Scientist: The target is a bacterial thiamine-binding protein domain-containing protein: MKVIVDFCLVPIGVGVSVSKYIAECEKILAEAGLKTQLHAYGTNIEGDWEDVFKAIQRCHERVHEMGAPRISSTIRLGTRTDREQTMEDKVRSVQEKLQVT

The starting binder is a nanobody, numbered sequentially along its chain: EVQLVESGGGLVQAGGSLRLSCAASGFTSIILLMDWYRQAPGKQRVVVASIFRDGETDYSNSVKGRFTISRDNAKNTVYLQMNSLKPEDTAVYYCAALELLPDGRSKFYWGQGTQVTVSS

Computed backbone of the complex, before any changes:
């Protein structure tokens, strides 16, 4: 089953700079072969349900290894079964619906 | 075209030192991190050292205190100084880089690898 996820991982107890933890998570997602798009508040991820959540678990494990004692994550996900849809298709569909005429 | 070219591998006796170099070229966007990985015979490829965009570094426990990763931003080159080498450090060493594209996608690149052999 395909899933599209908006994933935000926040390490807690590591000071104010979190860029290295975000970079490691992006690496893990890329190594898993997942389609990703980093944005201001997290990373959009597209892939098979099991692969996506396995990679999210690996992100938590790695960030703990790097010294973060606590992690808070927010995940917003969507699935659909009536047709295939990609992250690009979702953006294009909204753009088409915003057209006047 | 993106290229990572390693050099500096070879044969060294236990207790010796080597310095690996990784010359990076062809990147058009931000490099978030650069890594050294190694793959020992019959083992999985594992990261041993990382250097992040802000200059912070991270090391695996097996090499901490013996290996030092560094970067020359002017030359787009990353180094791995390997001291107090042990036969267990024998592996193919790979340079790797994570590029962040302007649209938010990430791409991960590998070098060709360089052999390091530590004799007892």
């Amino acid at each position: 089953m395909k899933v599209i996820v908006d994933f935000c991982l926040v390490p807690i107890g590591v000071g104010v700079s979190v860029s290295k933890y975000i970079a490691e998570c992006e690496k893990i997602l890329a190594e898993a072969g997942l389609k990703t798009q980093l944005h201001a508040y997290g990373t959009n991820i597209e892939g098979d349900w099991e692969d996506v959540f396995k990679a999210i678990q690996r992100c938590h494990e790695r960030v703990h290894e790097m010294g973060a004692p606590r992690i808070s994550s927010t995940i917003r996900l969507g699935t659909r079964t009536d047709r295939e849809q990609t992250m690009e298709d979702k953006v294009r569909s909204v753009q088409e619906k915003l057209q006047v005429t | 075209e993106v290229q990572l070219v390693e050099s500096g591998g070879g044969l060294v006796q236990a207790g010796g030192s080597l310095r690996l170099s990784c010359a990076a070229s062809g990147f058009t966007s931000i490099i978030l991190l650069m890594d050294w990985y190694r793959q020992a015979p019959g083992k999985q490829r594992v990261v041993v050292a990382s250097i992040f965009r802000d200059g912070e570094t991270d090391y695996s426990n097996s090499v901490k205190g013996r290996f030092t990763i560094s970067r020359d931003n002017a030359k787009n080159t990353v180094y791995l100084q390997m001291n107090s080498l042990k036969p267990e450090d024998t592996a193919v060493y790979y340079c790797a880089a994570l590029e962040l594209l302007p649209d938010g996608r990430s791409k991960f690149y590998w070098g060709q690898g360089t052999q390091v052999t530590v004799s007892s």

Colleague: Every structure and binding outcome here is computed, and none is measured.

Scientist: Rate the binder swap F52W as positive, negative, or null for affinity.

Colleague: Strongly negative, by prediction. F52 in CDR2 lies against the target's helical residues K20, A23 and E24. With tryptophan the binder has no reliable placement, perhaps because the double ring is too bulky.

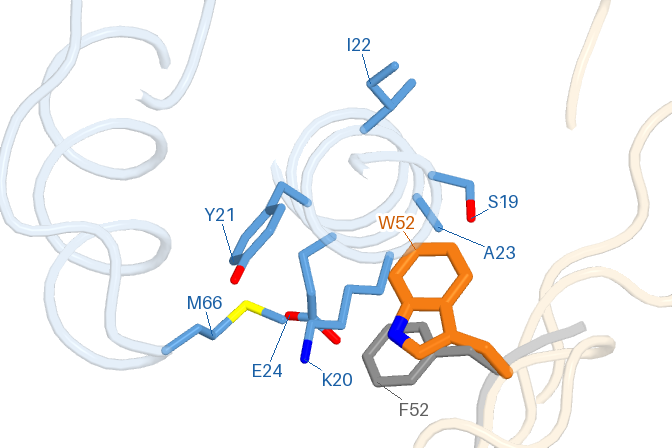
F52W near target K20, A23 and E24, with the old side chain gray, the new one orange and target residues blue. The close-ups each come from a single predicted structure, whose polar contacts are dashed; only those that persist from model to model count as bonds in the text.

Scientist: Does L33A+S50Y+F108D retain, exceed, or fall short of the starting design's binding?

Colleague: It is predicted to fall far short, with no dependable pose. L33 in CDR1 covers target A23 and K27, F108 in CDR3 covers target K27 and E31, and S50 in CDR2 grazes target E24. Lost hydrophobic packing or crowding by tyrosine could be responsible.

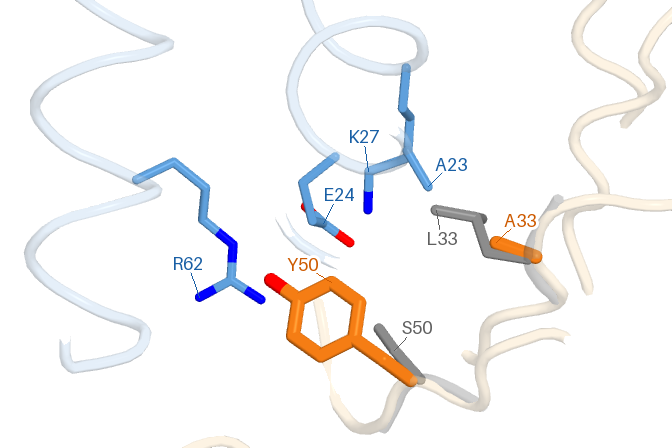
S50Y and L33A near target A23, E24 and K27.

Scientist: How would L33N+F52D+L98N change the interaction?

Colleague: It would weaken it greatly, the prediction says, leaving the pose uncertain. L98 in CDR3 rests on target E26 and K27, so all three swaps put polar groups where hydrophobic ones meet the helix, probably undoing that packing.

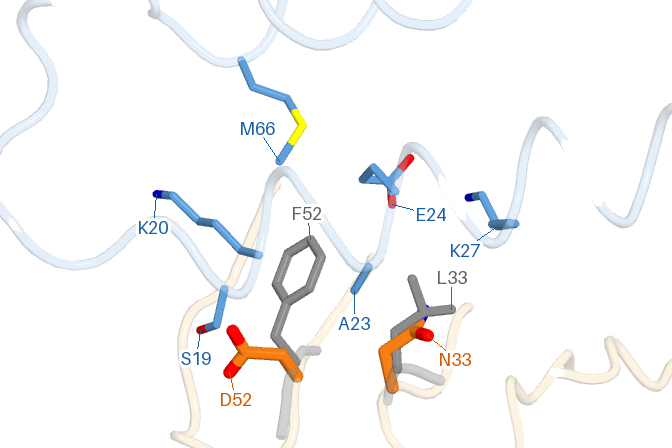
F52D and L33N near target K20, A23, E24 and K27.

Scientist: What would you expect from F52D+E56T?

Colleague: Expect much weaker binding. No convincing complex emerges. The binder gives up both the F52 ring and the salt bridge from E56 in CDR2 to target K20, and either loss could matter.

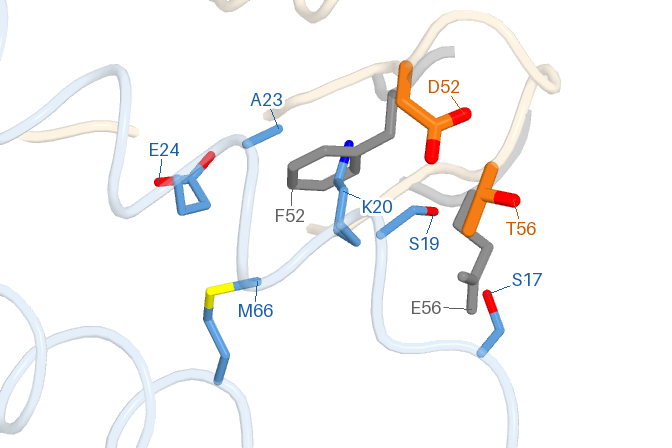
F52D and E56T near target S17, K20 and E24.

Scientist: How do you rate L32F+L100I+F108L for affinity?

Colleague: Negative, as modelled, with an unsettled pose. L32 in CDR1 leans on target E26, L100 in CDR3 on target L38, and F108 on target K27 and E31. All stay hydrophobic, which suggests that shape matters too, though no swap is isolated.

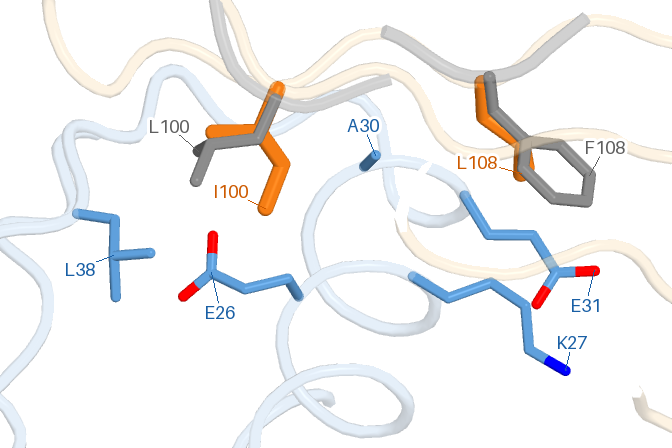
F108L and L100I near target K27, E31 and L38.

Scientist: How does G104V+R105Y compare with the running best?

Colleague: Its predicted binding falls far short, and its placement is unreliable. In CDR3, G104 makes a backbone-to-backbone hydrogen bond with target strand residue L38, while R105 only brushes target T36 and Q37. Valine may resist a conformation that glycine allows, but tyrosine could also contribute.

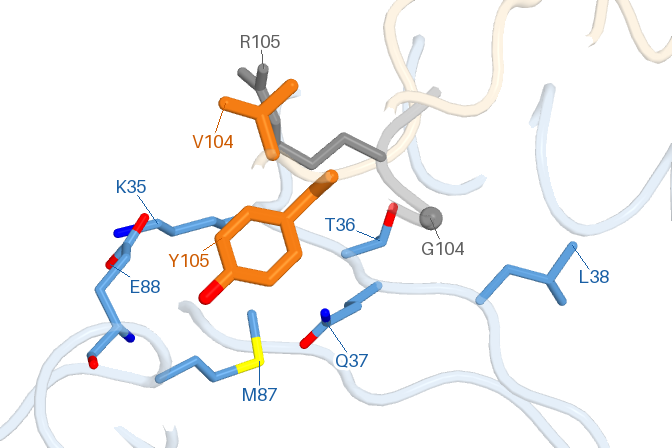
R105Y and G104V near target T36, Q37 and L38.

Scientist: How would K107L change the interaction?

Colleague: It likely wouldn't, going by the prediction. Neither lysine nor leucine at this CDR3 position keeps a lasting contact with the target.

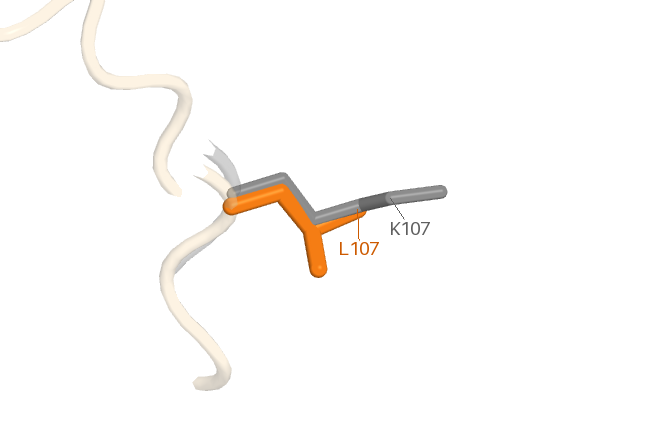
K107L, with no target residue close enough to draw.

Scientist: What would you expect from L33M?

Colleague: Expect roughly unchanged binding. Methionine, also hydrophobic but more flexible, keeps the packing against target A23 and K27 and reaches E24 without evident benefit.

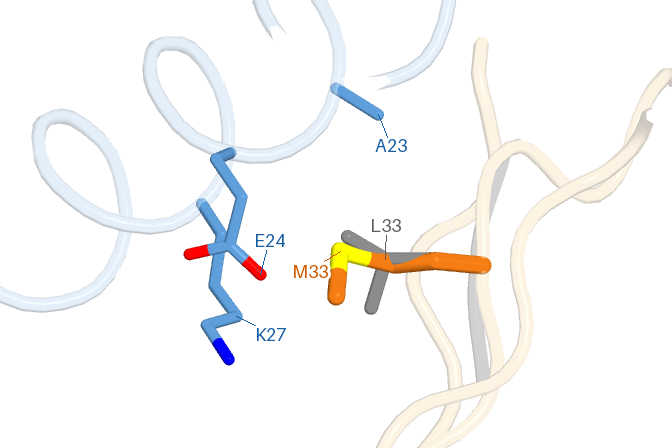
L33M near target A23, E24 and K27.

Scientist: Rate R105Q for affinity.

Colleague: Most likely null, as computed. Glutamine skims target T36 and Q37 just as arginine does, so the positive charge seems dispensable.

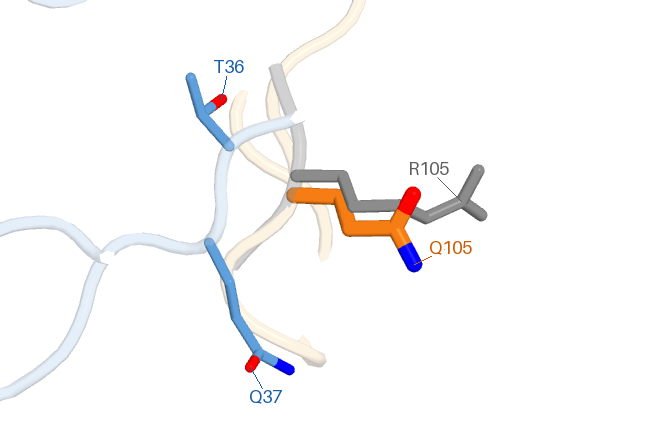
R105Q near target T36 and Q37.

Scientist: Does R105T retain, exceed, or fall short of the running best's binding?

Colleague: It is predicted to retain it. Threonine has the same faint contact with target T36 and Q37. The neighbouring binder residue S106 loses its hydrogen bond to target E26, apparently at little cost.

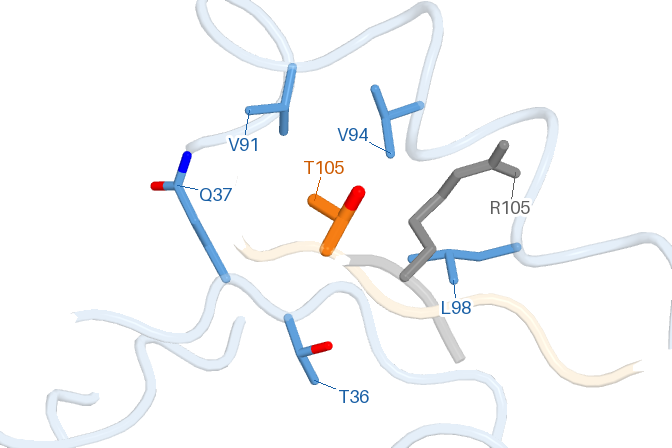
R105T near target T36, Q37, V91 and V94.

Scientist: How would L32E+F52Y+L98D change the interaction?

Colleague: It would sharply weaken it, by prediction, and no trustworthy pose remains. Both leucines touch target E26, so acidic replacements plausibly exchange packing for repulsion. The tyrosine's own effect can't be separated here.

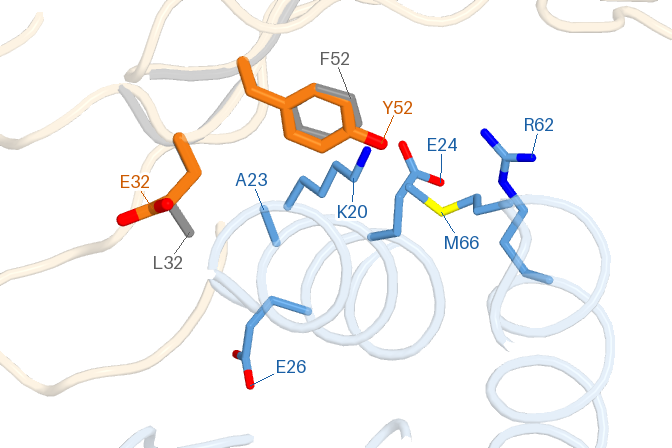
F52Y and L32E near target K20, E24 and E26.

Scientist: What would you expect from L33N+D54E+L100F?

Colleague: Expect far weaker binding, without a clear pose. Asparagine makes position 33 polar, phenylalanine adds bulk where L100 meets target L38, and glutamate lengthens D54, a CDR2 residue just within reach of target S17 and S19. Disturbed packing is a reasonable guess.

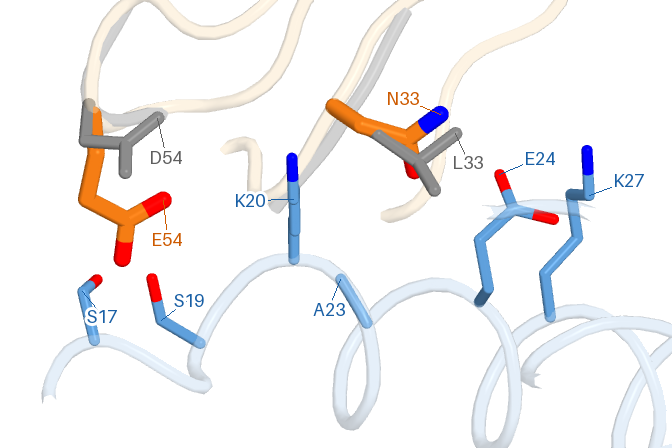
L33N and D54E near target S17, S19, A23 and K27.

Scientist: Is D58Q+D103L positive, negative, or null?

Colleague: Strongly negative for predicted affinity, with the placement in doubt. D58 in CDR2 forms a salt bridge with target R62, which neutral glutamine cannot preserve. D103 in CDR3 has a backbone hydrogen bond to target Q37, and leucine might unsettle that loop.

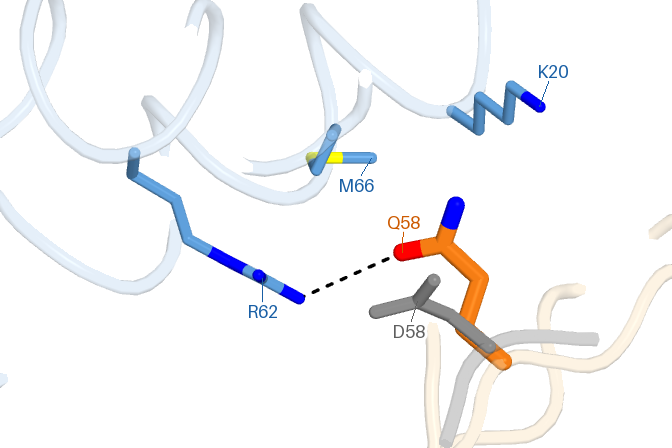
D58Q near target K20, R62 and M66.

Scientist: How does S50Y+G104Q+F108S compare with the running best?

Colleague: It falls far short in the prediction, with no secure pose, so the starting design remains the running best. This step adds bulk near target E24, replaces the glycine paired with target L38 and removes the ring over target K27 and E31. Any of these could hurt.

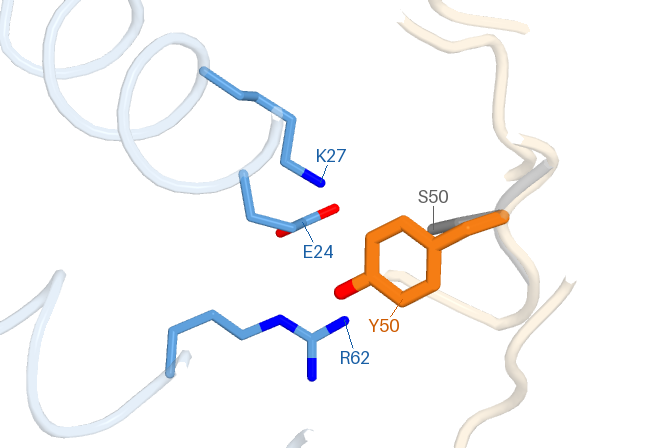
S50Y near target E24, K27 and R62.

Scientist: How would L98V+R105Q+F108L change the interaction?

Colleague: It is predicted to strengthen it, and all three swaps enter the running best. Q105 now hydrogen-bonds to the backbone of target L34 and T36, and also to the T36 side chain. The smaller V98 keeps target K27 but leaves E26, against which binder S106 now packs. L108 keeps target E31 but leaves K27. Since R105Q alone is neutral, the smaller neighbours may let CDR3 settle against the strand, but the gain belongs to the combination.

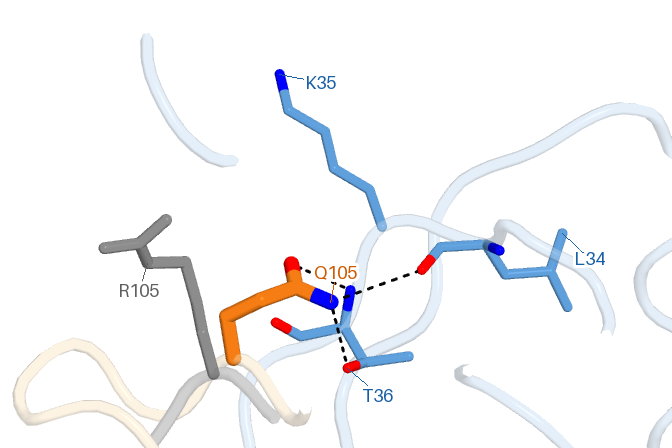
R105Q near target L34, K35 and T36.

Scientist: What would you expect from F52Y on that design?

Colleague: Expect stronger binding, probably, so it joins the running best. The ring still lies on target K20, A23 and E24. It gives up a contact that F52 makes with target M66 in this background, but gains a hydrogen bond to E24, presumably through its hydroxyl. That suggests the earlier loss with Y52 reflects the accompanying acidic swaps or the different background.

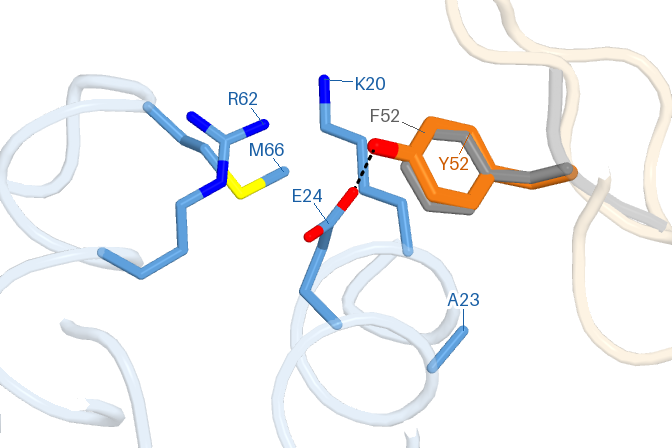
F52Y near target K20, A23, E24 and M66.

Scientist: Rate L33M+D103S for affinity.

Colleague: Positive, by prediction, and both carry forward. M33 covers target A23, E24 and K27, as L33 does by this stage, and S103 keeps the backbone hydrogen bond to target Q37. These contacts don't explain the gain. L33M alone is neutral in the starting design, but the background has changed, so serine can't take sole credit.

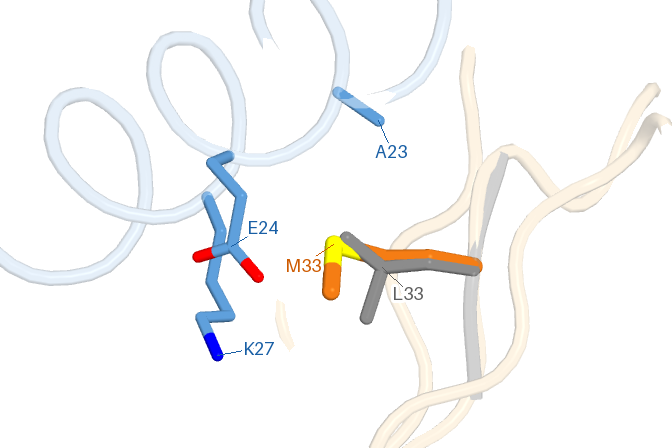
L33M beside target A23, E24 and K27.

Scientist: Does L32P retain, exceed, or fall short of the running best's binding?

Colleague: It is predicted to fall far short, so L32 stays. Proline loses the packing against target E26, and a hydrogen bond that binder D54 now makes to target S19 also disappears. Its constrained backbone may distort CDR1 and shift the neighbouring loop.

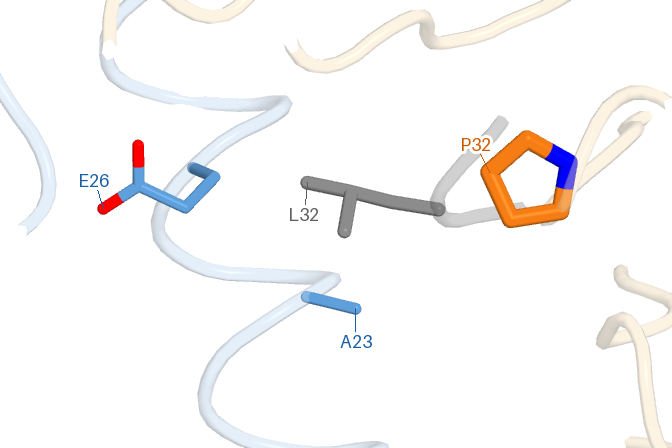
L32P near target A23 and E26.

Scientist: Which design is best overall?

Colleague: The one carrying L33M+F52Y+L98V+D103S+R105Q+F108L, with a confidently modelled interface and far better predicted binding than the start: EVQLVESGGGLVQAGGSLRLSCAASGFTSIILMMDWYRQAPGKQRVVVASIYRDGETDYSNSVKGRFTISRDNAKNTVYLQMNSLKPEDTAVYYCAAVELLPSGQSKLYWGQGTQVTVSS

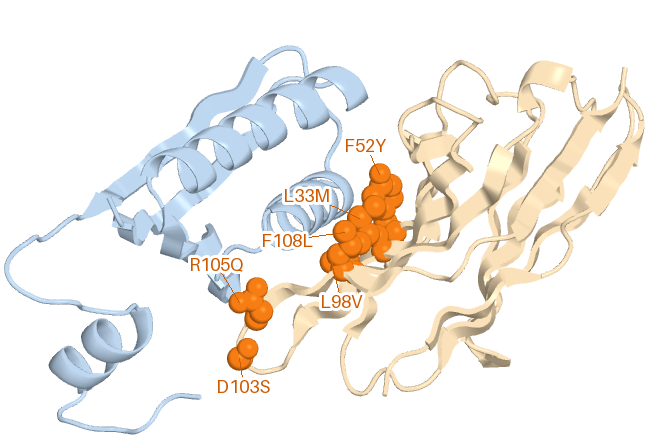
The whole final complex, with the target pale blue, the binder pale orange and side chains that differ from the start as orange spheres.

Scientist: What does this target want from a binder?

Colleague: The predictions favor hydrophobic packing along the target's helix from K20 to E31, where even charged side chains offer nonpolar stems. On the binder, that means leucine at 32, methionine or leucine at 33, and tyrosine at 52, which both packs and hydrogen-bonds. The acidic binder residues D35, E56 and D58 pair with target K27, K20 and R62 respectively, though none is varied alone.

Along the target's strand, they favor a CDR3 that keeps L100 and the backbone bonds of S103 and G104, with glutamine at 105 accompanied by the smaller V98 and L108 on the helix. They disfavor tryptophan at 52 and proline at 32. On the less direct evidence of combined swaps, they also disfavor small polar or acidic residues at the hydrophobic positions, tyrosine at 50, and replacing G104 or D58.